Target, a Streptomyces MD-2-related lipid-recognition domain-containing protein: MSGFSYRDQGLPTDPLQIQHISITPDPPKQGAVLKAVITATVQEEMTDGAYIDVTVKLGLIKLFSKTYNLFEKLKGDTSEGWSLTATPGVAGEPIKPGDIELTLTRDLKDVPHAKFTVQARAFTAADDDLAAIDFTVDLMAPPAG

Starting antibody Fv, with VH and VL each numbered sequentially: VH: EVQLVESGGGLVQPGGSLRLSCAASGFSVSDYEMHWVRQAPGKGLEWVASINASNGDISYADSVKGRFTISADTSKNTAYLQMNSLRAEDTAVYYCAREWWIAFDYWGQGTLVTVSS VL: DIQMTQSPSSLSASVGDRVTITCRASQSIDYQLAWYQQKPGKAPKLLIYSAILLQSGVPSRFSGSRSGTDFTLTISSLQPEDFATYYCQQSSSYPRTFGQGTKVEIK

The predicted pose of the binder on its target:
């Protein structure tokens, strides 16, 4: 039984088009390292100053939000216990049009035992849309087996 | 297990300096914002400073700006608070704390700083 | 700066009593509030984060709630180990700010 789902909330004109997201392990396990592999197509060049607003929710209740600089994350920013890498163009700017794979890593050792919705909204430095994804991480789902 | 151990407190004269250390284990200081919070004898809690060691973001309480410097050495997994131009009102137990989910989930036991002639 | 006004400053209660402590923020902080317990000579201990979520290892008699900018910590049935000072803390913005504390004493 999967403890992960996502919904693309972006527009087909957004520079980053999400193809697929998978996680390992699924269901996600508290105390394990979560790895998310995001396959996407870049339609327009993405440049420095791009940022990601992340909102963590429990149902309709917004627990908190934080803003991250996209290229600082790609350069090795591990703040808030998660990291992001890109293939091709490791930690590089600008990100050119074409297919891209983003890998997100998060150690779940101190994450609450709950079912969360996470809203990710990415923007250019000029505040134009880049991508929008909602995803559910269910840490209460029974382990497979 | 997560542990935070402060050290470097002591008695110092007004105008003097001290450097506090917060040695962390069970996690990397680069993965969490680290904070200093102080408590004067018989008083409440007062936030002092924070650092994100991964991106270098730093914040200070107004009462300490220009006198205190927070830093981190990720190779030693340790946060520091350099305290200069100390005043009697800086007398307090100084705690270091880790921020997680916008809350301080682990605290050290504190180190006492006494500023007195 | 966001001011956190905590009340009462102290209260006396008996084991088994329901205890309510309130904290008011000077502006909206959504659910970005924490509650801590501190016993004499000890570091604070996190009880509630995000205004309503119970920290791991904290007894279920502790709960948090929000109504606008008013936040409540409730102890449903006070136990001997709950006599302590309680602090709220907002984390919506820097500087992080605490309420003045509420001392809960044996009646």

All structures and binding effects described here are computer predictions, not measurements.

## Variant 1: VH I102P

With VH I102P, the complex is predicted to be less stable than the baseline, here the starting design. I102, in CDR-H3, packs against F64 on a target strand. Proline shortens the side chain's reach and constrains the backbone, which may disturb that packing, but the variant cannot be positioned reliably enough to tell.

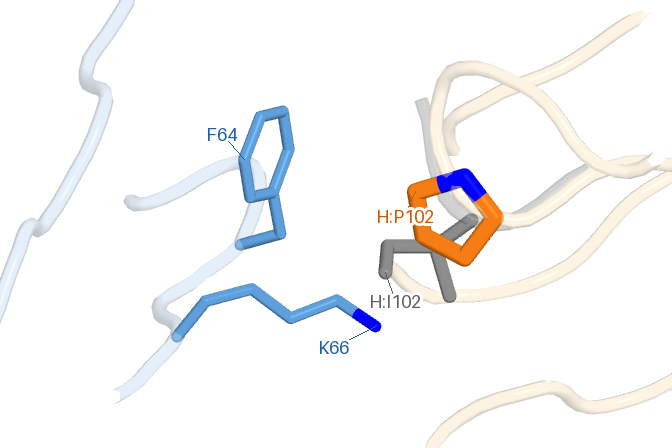
VH I102P with target F64 and K66, showing the old side chain in gray, the new one in orange and target residues in blue. Dashes in these pictures mark polar contacts in a single prediction; the description keeps to bonds found in a majority of the models.

## Variant 2: VL Y31K

VL Y31K is predicted to bind more loosely. Y31, in CDR-L1, rests against target I61. Lysine's contacts are uncertain, but a flexible, charged chain is plausibly a poorer partner for isoleucine than an aromatic ring.

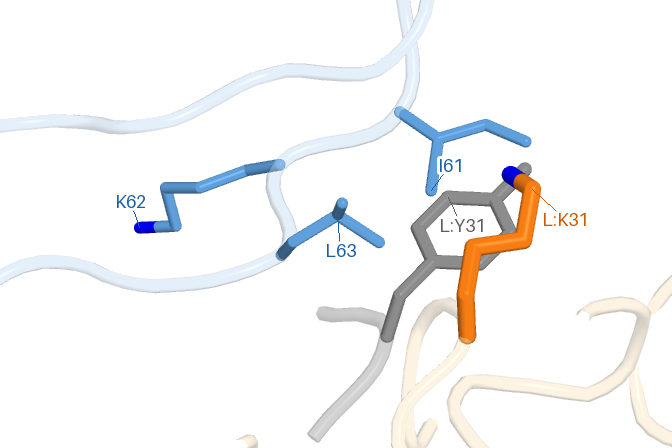
VL Y31K with target I61, K62 and L63.

## Variant 3: VH E99Y and I102V

Introducing VH E99Y and I102V brings a decline in predicted binding. In CDR-H3, E99 forms a salt bridge with target K66, although it also lies near the like-charged target E80. Tyrosine cannot keep that bridge, and valine offers target F64 less surface than isoleucine. No dependable pose emerges, and either change could be responsible.

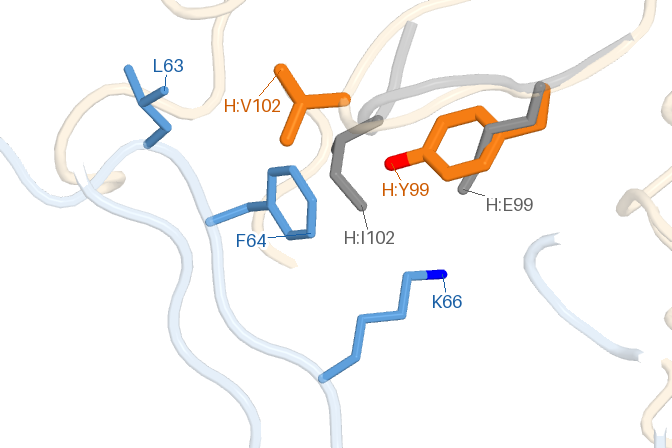
VH I102V and E99Y, laid onto the baseline pose, with target L63, F64 and K66.

## Variant 4: VH E33D and VL Y31T

The expected outcome of VH E33D with VL Y31T is weaker engagement. VH E33, in CDR-H1, also pairs with target K66, and aspartate keeps the charge with less reach. Threonine removes the ring that meets target I61. Both contacts may suffer, though the new geometry is unresolved.

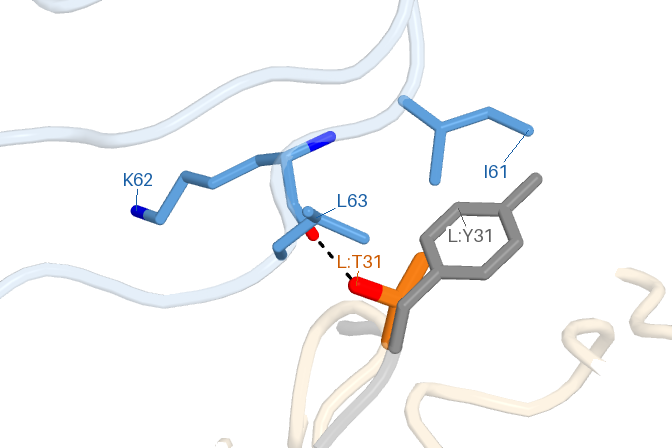
VL Y31T with target I61, K62 and L63.

## Variant 5: VH N52R and VL D30S

Given VH N52R and VL D30S, the modelled complex is less stable. VH N52, in CDR-H2, only grazes target S79, whereas VL D30, in CDR-L1, packs against target K62 and forms a salt bridge with it. Losing that charge pair or accommodating a long arginine could explain the result, but the model settles on no clear arrangement.

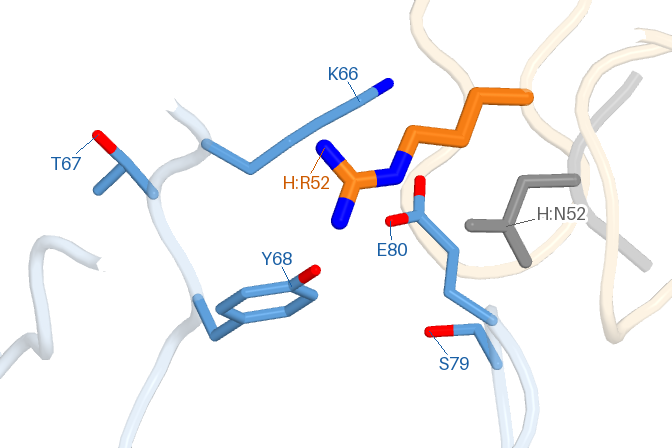
VH N52R with target K66, T67, Y68, S79 and E80.

## Variant 6: VH S30Y and D31H

The variant carrying VH S30Y and D31H is predicted to bind less tightly. Both positions lie in CDR-H1, facing a target loop. S30 brushes target T78 and S79, while D31 hydrogen-bonds to T78 and, backbone to backbone, to target E80. Two rings might crowd this polar contact, although their placement is unknown.

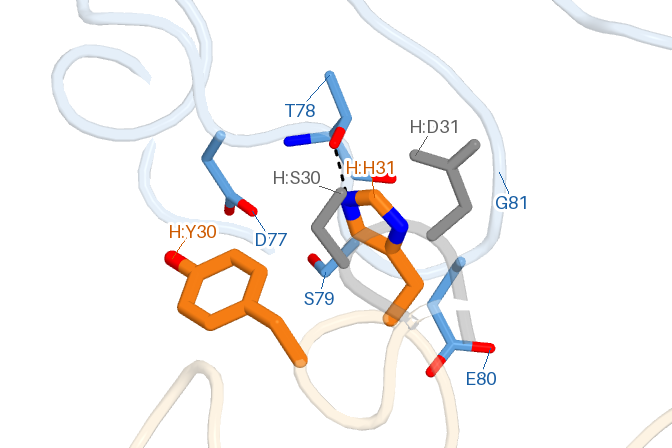
VH D31H and S30Y with target D77, T78, S79, E80 and G81.

## Variant 7: VH F27L and D31E

Making VH F27L and D31E lowers predicted binding. F27 has no consistent target contact but may support CDR-H1 from within. Glutamate preserves the charge of D31, yet its extra length could misplace the hydrogen bond to target T78. Without a trustworthy pose, both explanations remain conjecture.

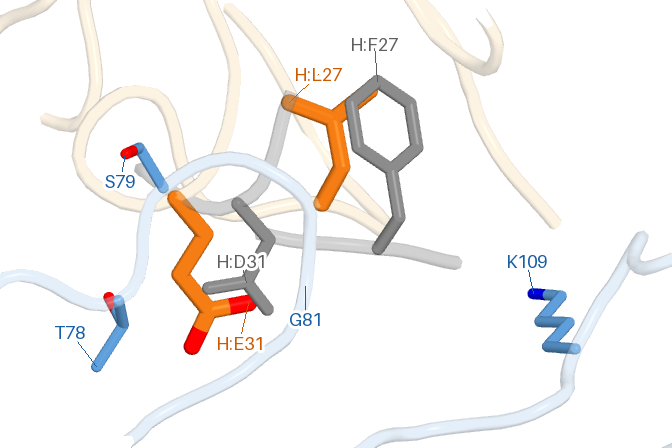
VH D31E and F27L with target T78, S79, G81 and K109.

## Variant 8: VH E99M and VL Y49I

For VH E99M with VL Y49I, the computed result is a loss in binding. Methionine cannot form the salt bridge to target K66, and isoleucine replaces a framework ring that lies against target P112. The new contacts are undetermined. Both replacements of VH E99 fare worse, but neither is tested alone.

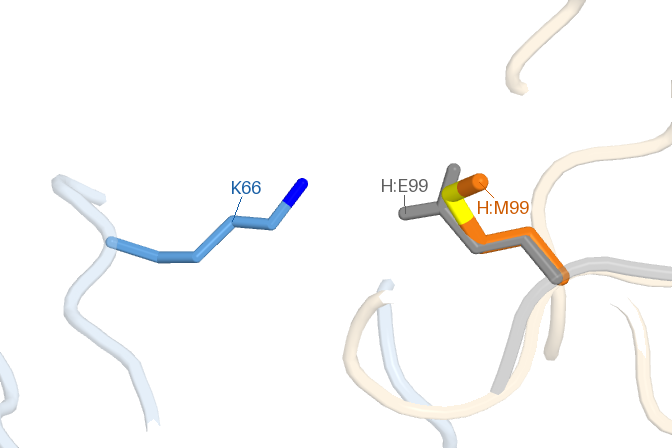
VH E99M with target K66.

## Variant 9: VH I102Y and VL S92K

With VH I102Y and VL S92K, the complex is predicted to be far more stable, and this variant becomes the baseline. VH Y102 keeps the packing on target F64 and adds a hydrogen bond to target E80. Its ring and hydroxyl thus serve both a hydrophobic and a polar neighbor, which isoleucine cannot do. In CDR-L3, where S92 has no persistent contact, K92 just reaches target S65.

The pose also shifts. VH D31 gives up its hydrogen bonds to target T78 and E80 for packing and a salt bridge with target K109, which VH Y32 now contacts too. VH E33 loses its bridge to target K66. The tyrosine is the likelier contributor, but the two changes are not separated.

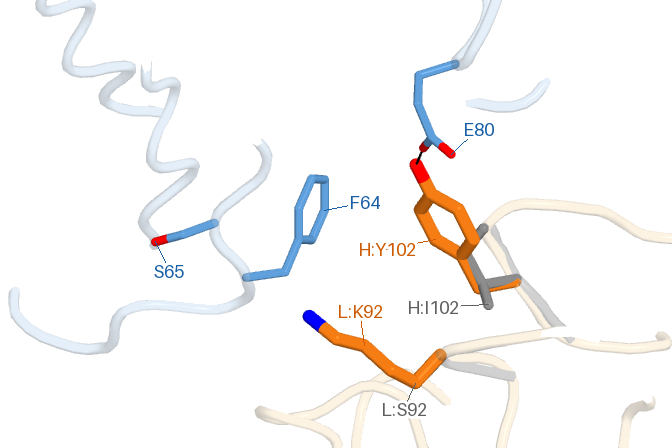
VH I102Y and VL S92K, with the old binder laid onto the new pose, beside target F64, S65 and E80.

## Variant 10: VL D30L and S91T

VL D30L with S91T is predicted to bind much more loosely. In the shifted pose D30 packs against target F64, while S91, in CDR-L3, makes no lasting contact. Leucine would seem compatible with phenylalanine, so the old contacts do not explain the loss, and no reliable new ones are available.

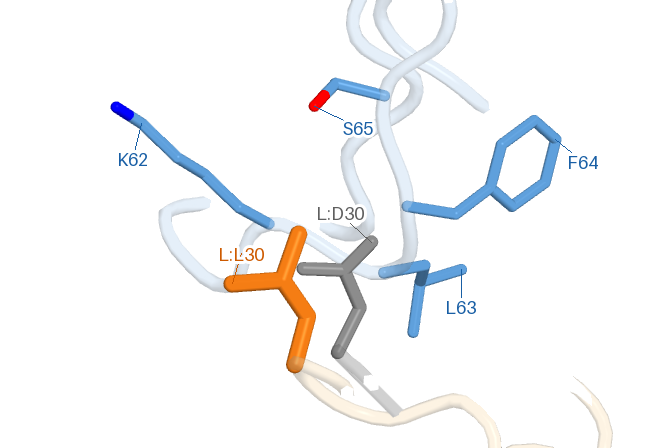
VL D30L with target K62, L63, F64 and S65.

## Variant 11: VH S28T and VL D30L

Combining VH S28T with VL D30L produces a large decline in predicted binding. VH S28, in CDR-H1, does not steadily touch the target, and VL D30 again starts against target F64. The pose is indeterminate. Leucine is common to this variant and the previous one, although neither isolates it.

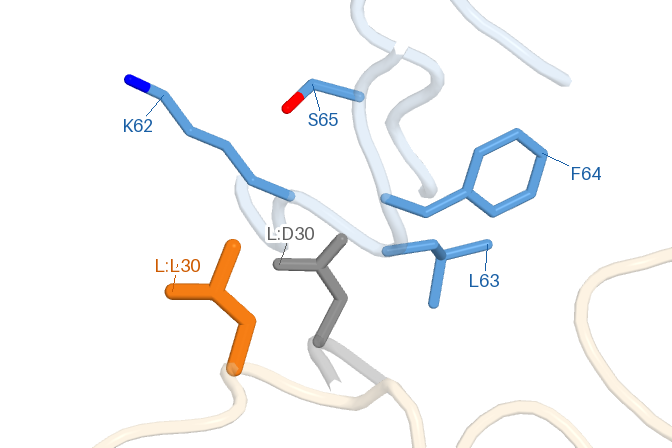
VL D30L with target K62, L63, F64 and S65.

## Variant 12: VL Q32E and S91T

The expected outcome of VL Q32E with S91T is improved engagement, and both changes enter the baseline. In CDR-L1, E32 retains the glutamine's packing on target F64 and gains a salt bridge with target K66. Similar in shape but negatively charged, it plausibly replaces the partner that lysine lost in the pose shift. T91 remains without a steady contact, though an indirect contribution is possible. Elsewhere, VH W100 stops packing on target V111.

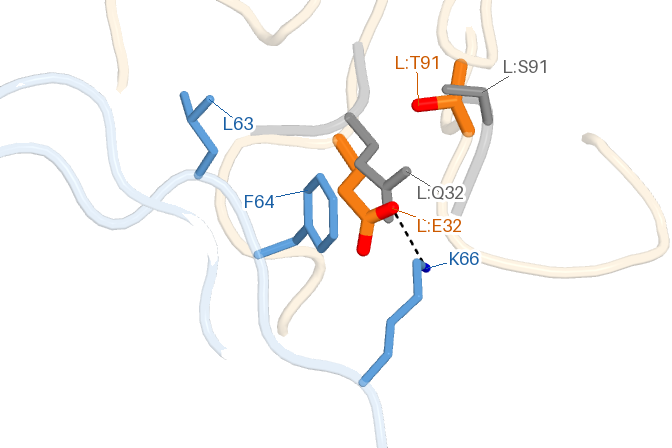
VL Q32E and S91T with target L63, F64 and K66.

## Variant 13: VH W101Y

Given VH W101Y, the modelled complex is far less stable. W101, in CDR-H3, packs against target F64, V111, P112 and F116, and its backbone hydrogen-bonds to that of target D110. The variant has no well-defined pose, but tyrosine is probably too small and polar to cover this hydrophobic patch.

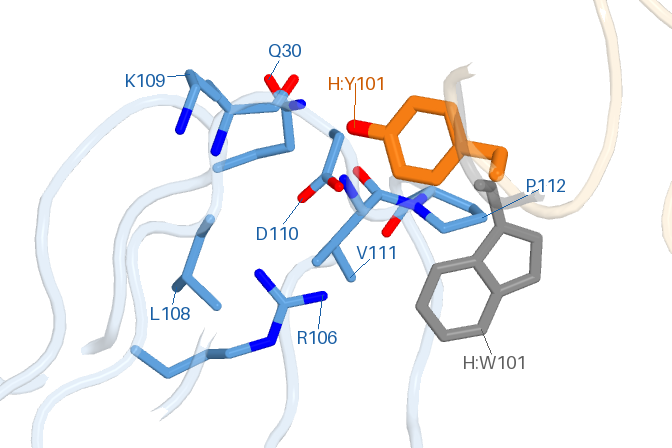
VH W101Y, laid onto the baseline pose, with target Q30, R106, L108, K109, D110, V111 and P112.

## Variant 14: VL D30R and Y49F

VL D30R with Y49F is predicted to bind much less tightly. D30 now both packs on target F64 and hydrogen-bonds to the backbone of target S65. Arginine might be repelled by nearby target K62, while phenylalanine removes the hydroxyl from the ring against target P112. The uncertain structure cannot distinguish these effects.

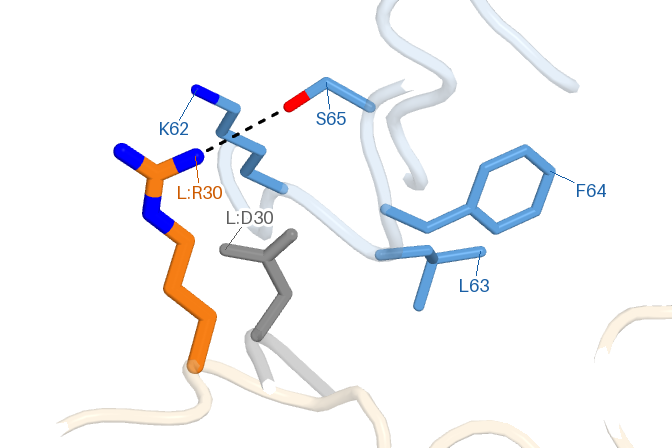
VL D30R with target K62, L63, F64 and S65.

## Variant 15: VL D30L

Introducing VL D30L alone improves predicted binding, and the change is kept. Leucine forfeits the hydrogen bond to target S65 but extends its packing from F64 to target K62 and L63, which probably outweighs that loss. VL I52 also loses contact with target I61. The same leucine appears in variants 10 and 11, so its value seems to depend on context, perhaps on VL E32, which both lack.

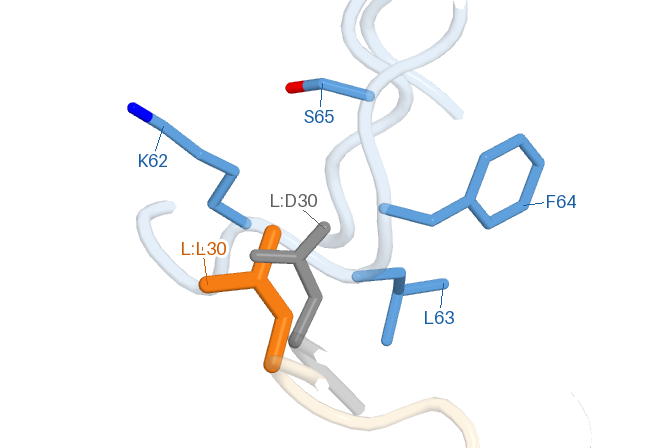
VL D30L with target K62, L63, F64 and S65.

## What the target favors

Variant 15 is the best design overall, with a confidently modelled interface and far better predicted binding than the start. It carries VH I102Y and VL D30L, Q32E, S91T and S92K.

Its sequence is: VH: EVQLVESGGGLVQPGGSLRLSCAASGFSVSDYEMHWVRQAPGKGLEWVASINASNGDISYADSVKGRFTISADTSKNTAYLQMNSLRAEDTAVYYCAREWWYAFDYWGQGTLVTVSS VL: DIQMTQSPSSLSASVGDRVTITCRASQSILYELAWYQQKPGKAPKLLIYSAILLQSGVPSRFSGSRSGTDFTLTISSLQPEDFATYYCQQTKSYPRTFGQGTKVEIK

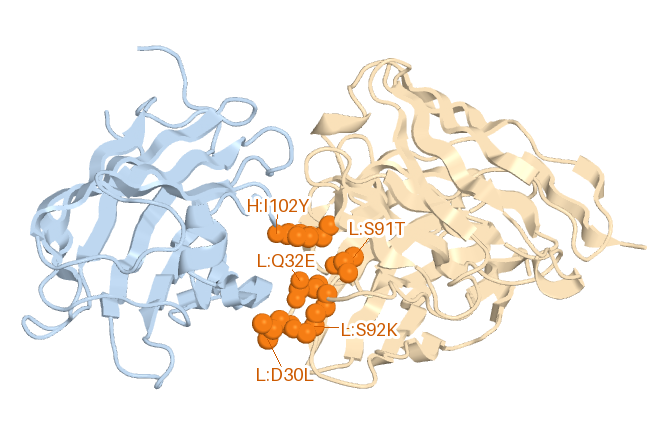
The whole final complex, with the target pale blue, the binder pale orange and side chains that differ from the start as orange spheres.

The predictions favor hydrophobic cover around target F64, with polar partners at its edge. VH 101 calls for tryptophan, spanning F64 and the patch around target P112. Tyrosine at VH 102 packs on F64 while reaching target E80, and glutamate at VL 32 pairs with target K66. In that setting, leucine at VL 30 and tyrosine at VL 31 cover the target strand from I61 to F64. VH D31, Y32 and W100 and VL Y49 hold the target loop from K109 to P112.

The predictions most clearly disfavor tyrosine at VH 101, proline at VH 102 and lysine at VL 31, each tested alone. Evidence against removing the charge at VH 99, altering VH D31 or VL Y49, or placing arginine at VL 30 is weaker, because it comes only from paired changes.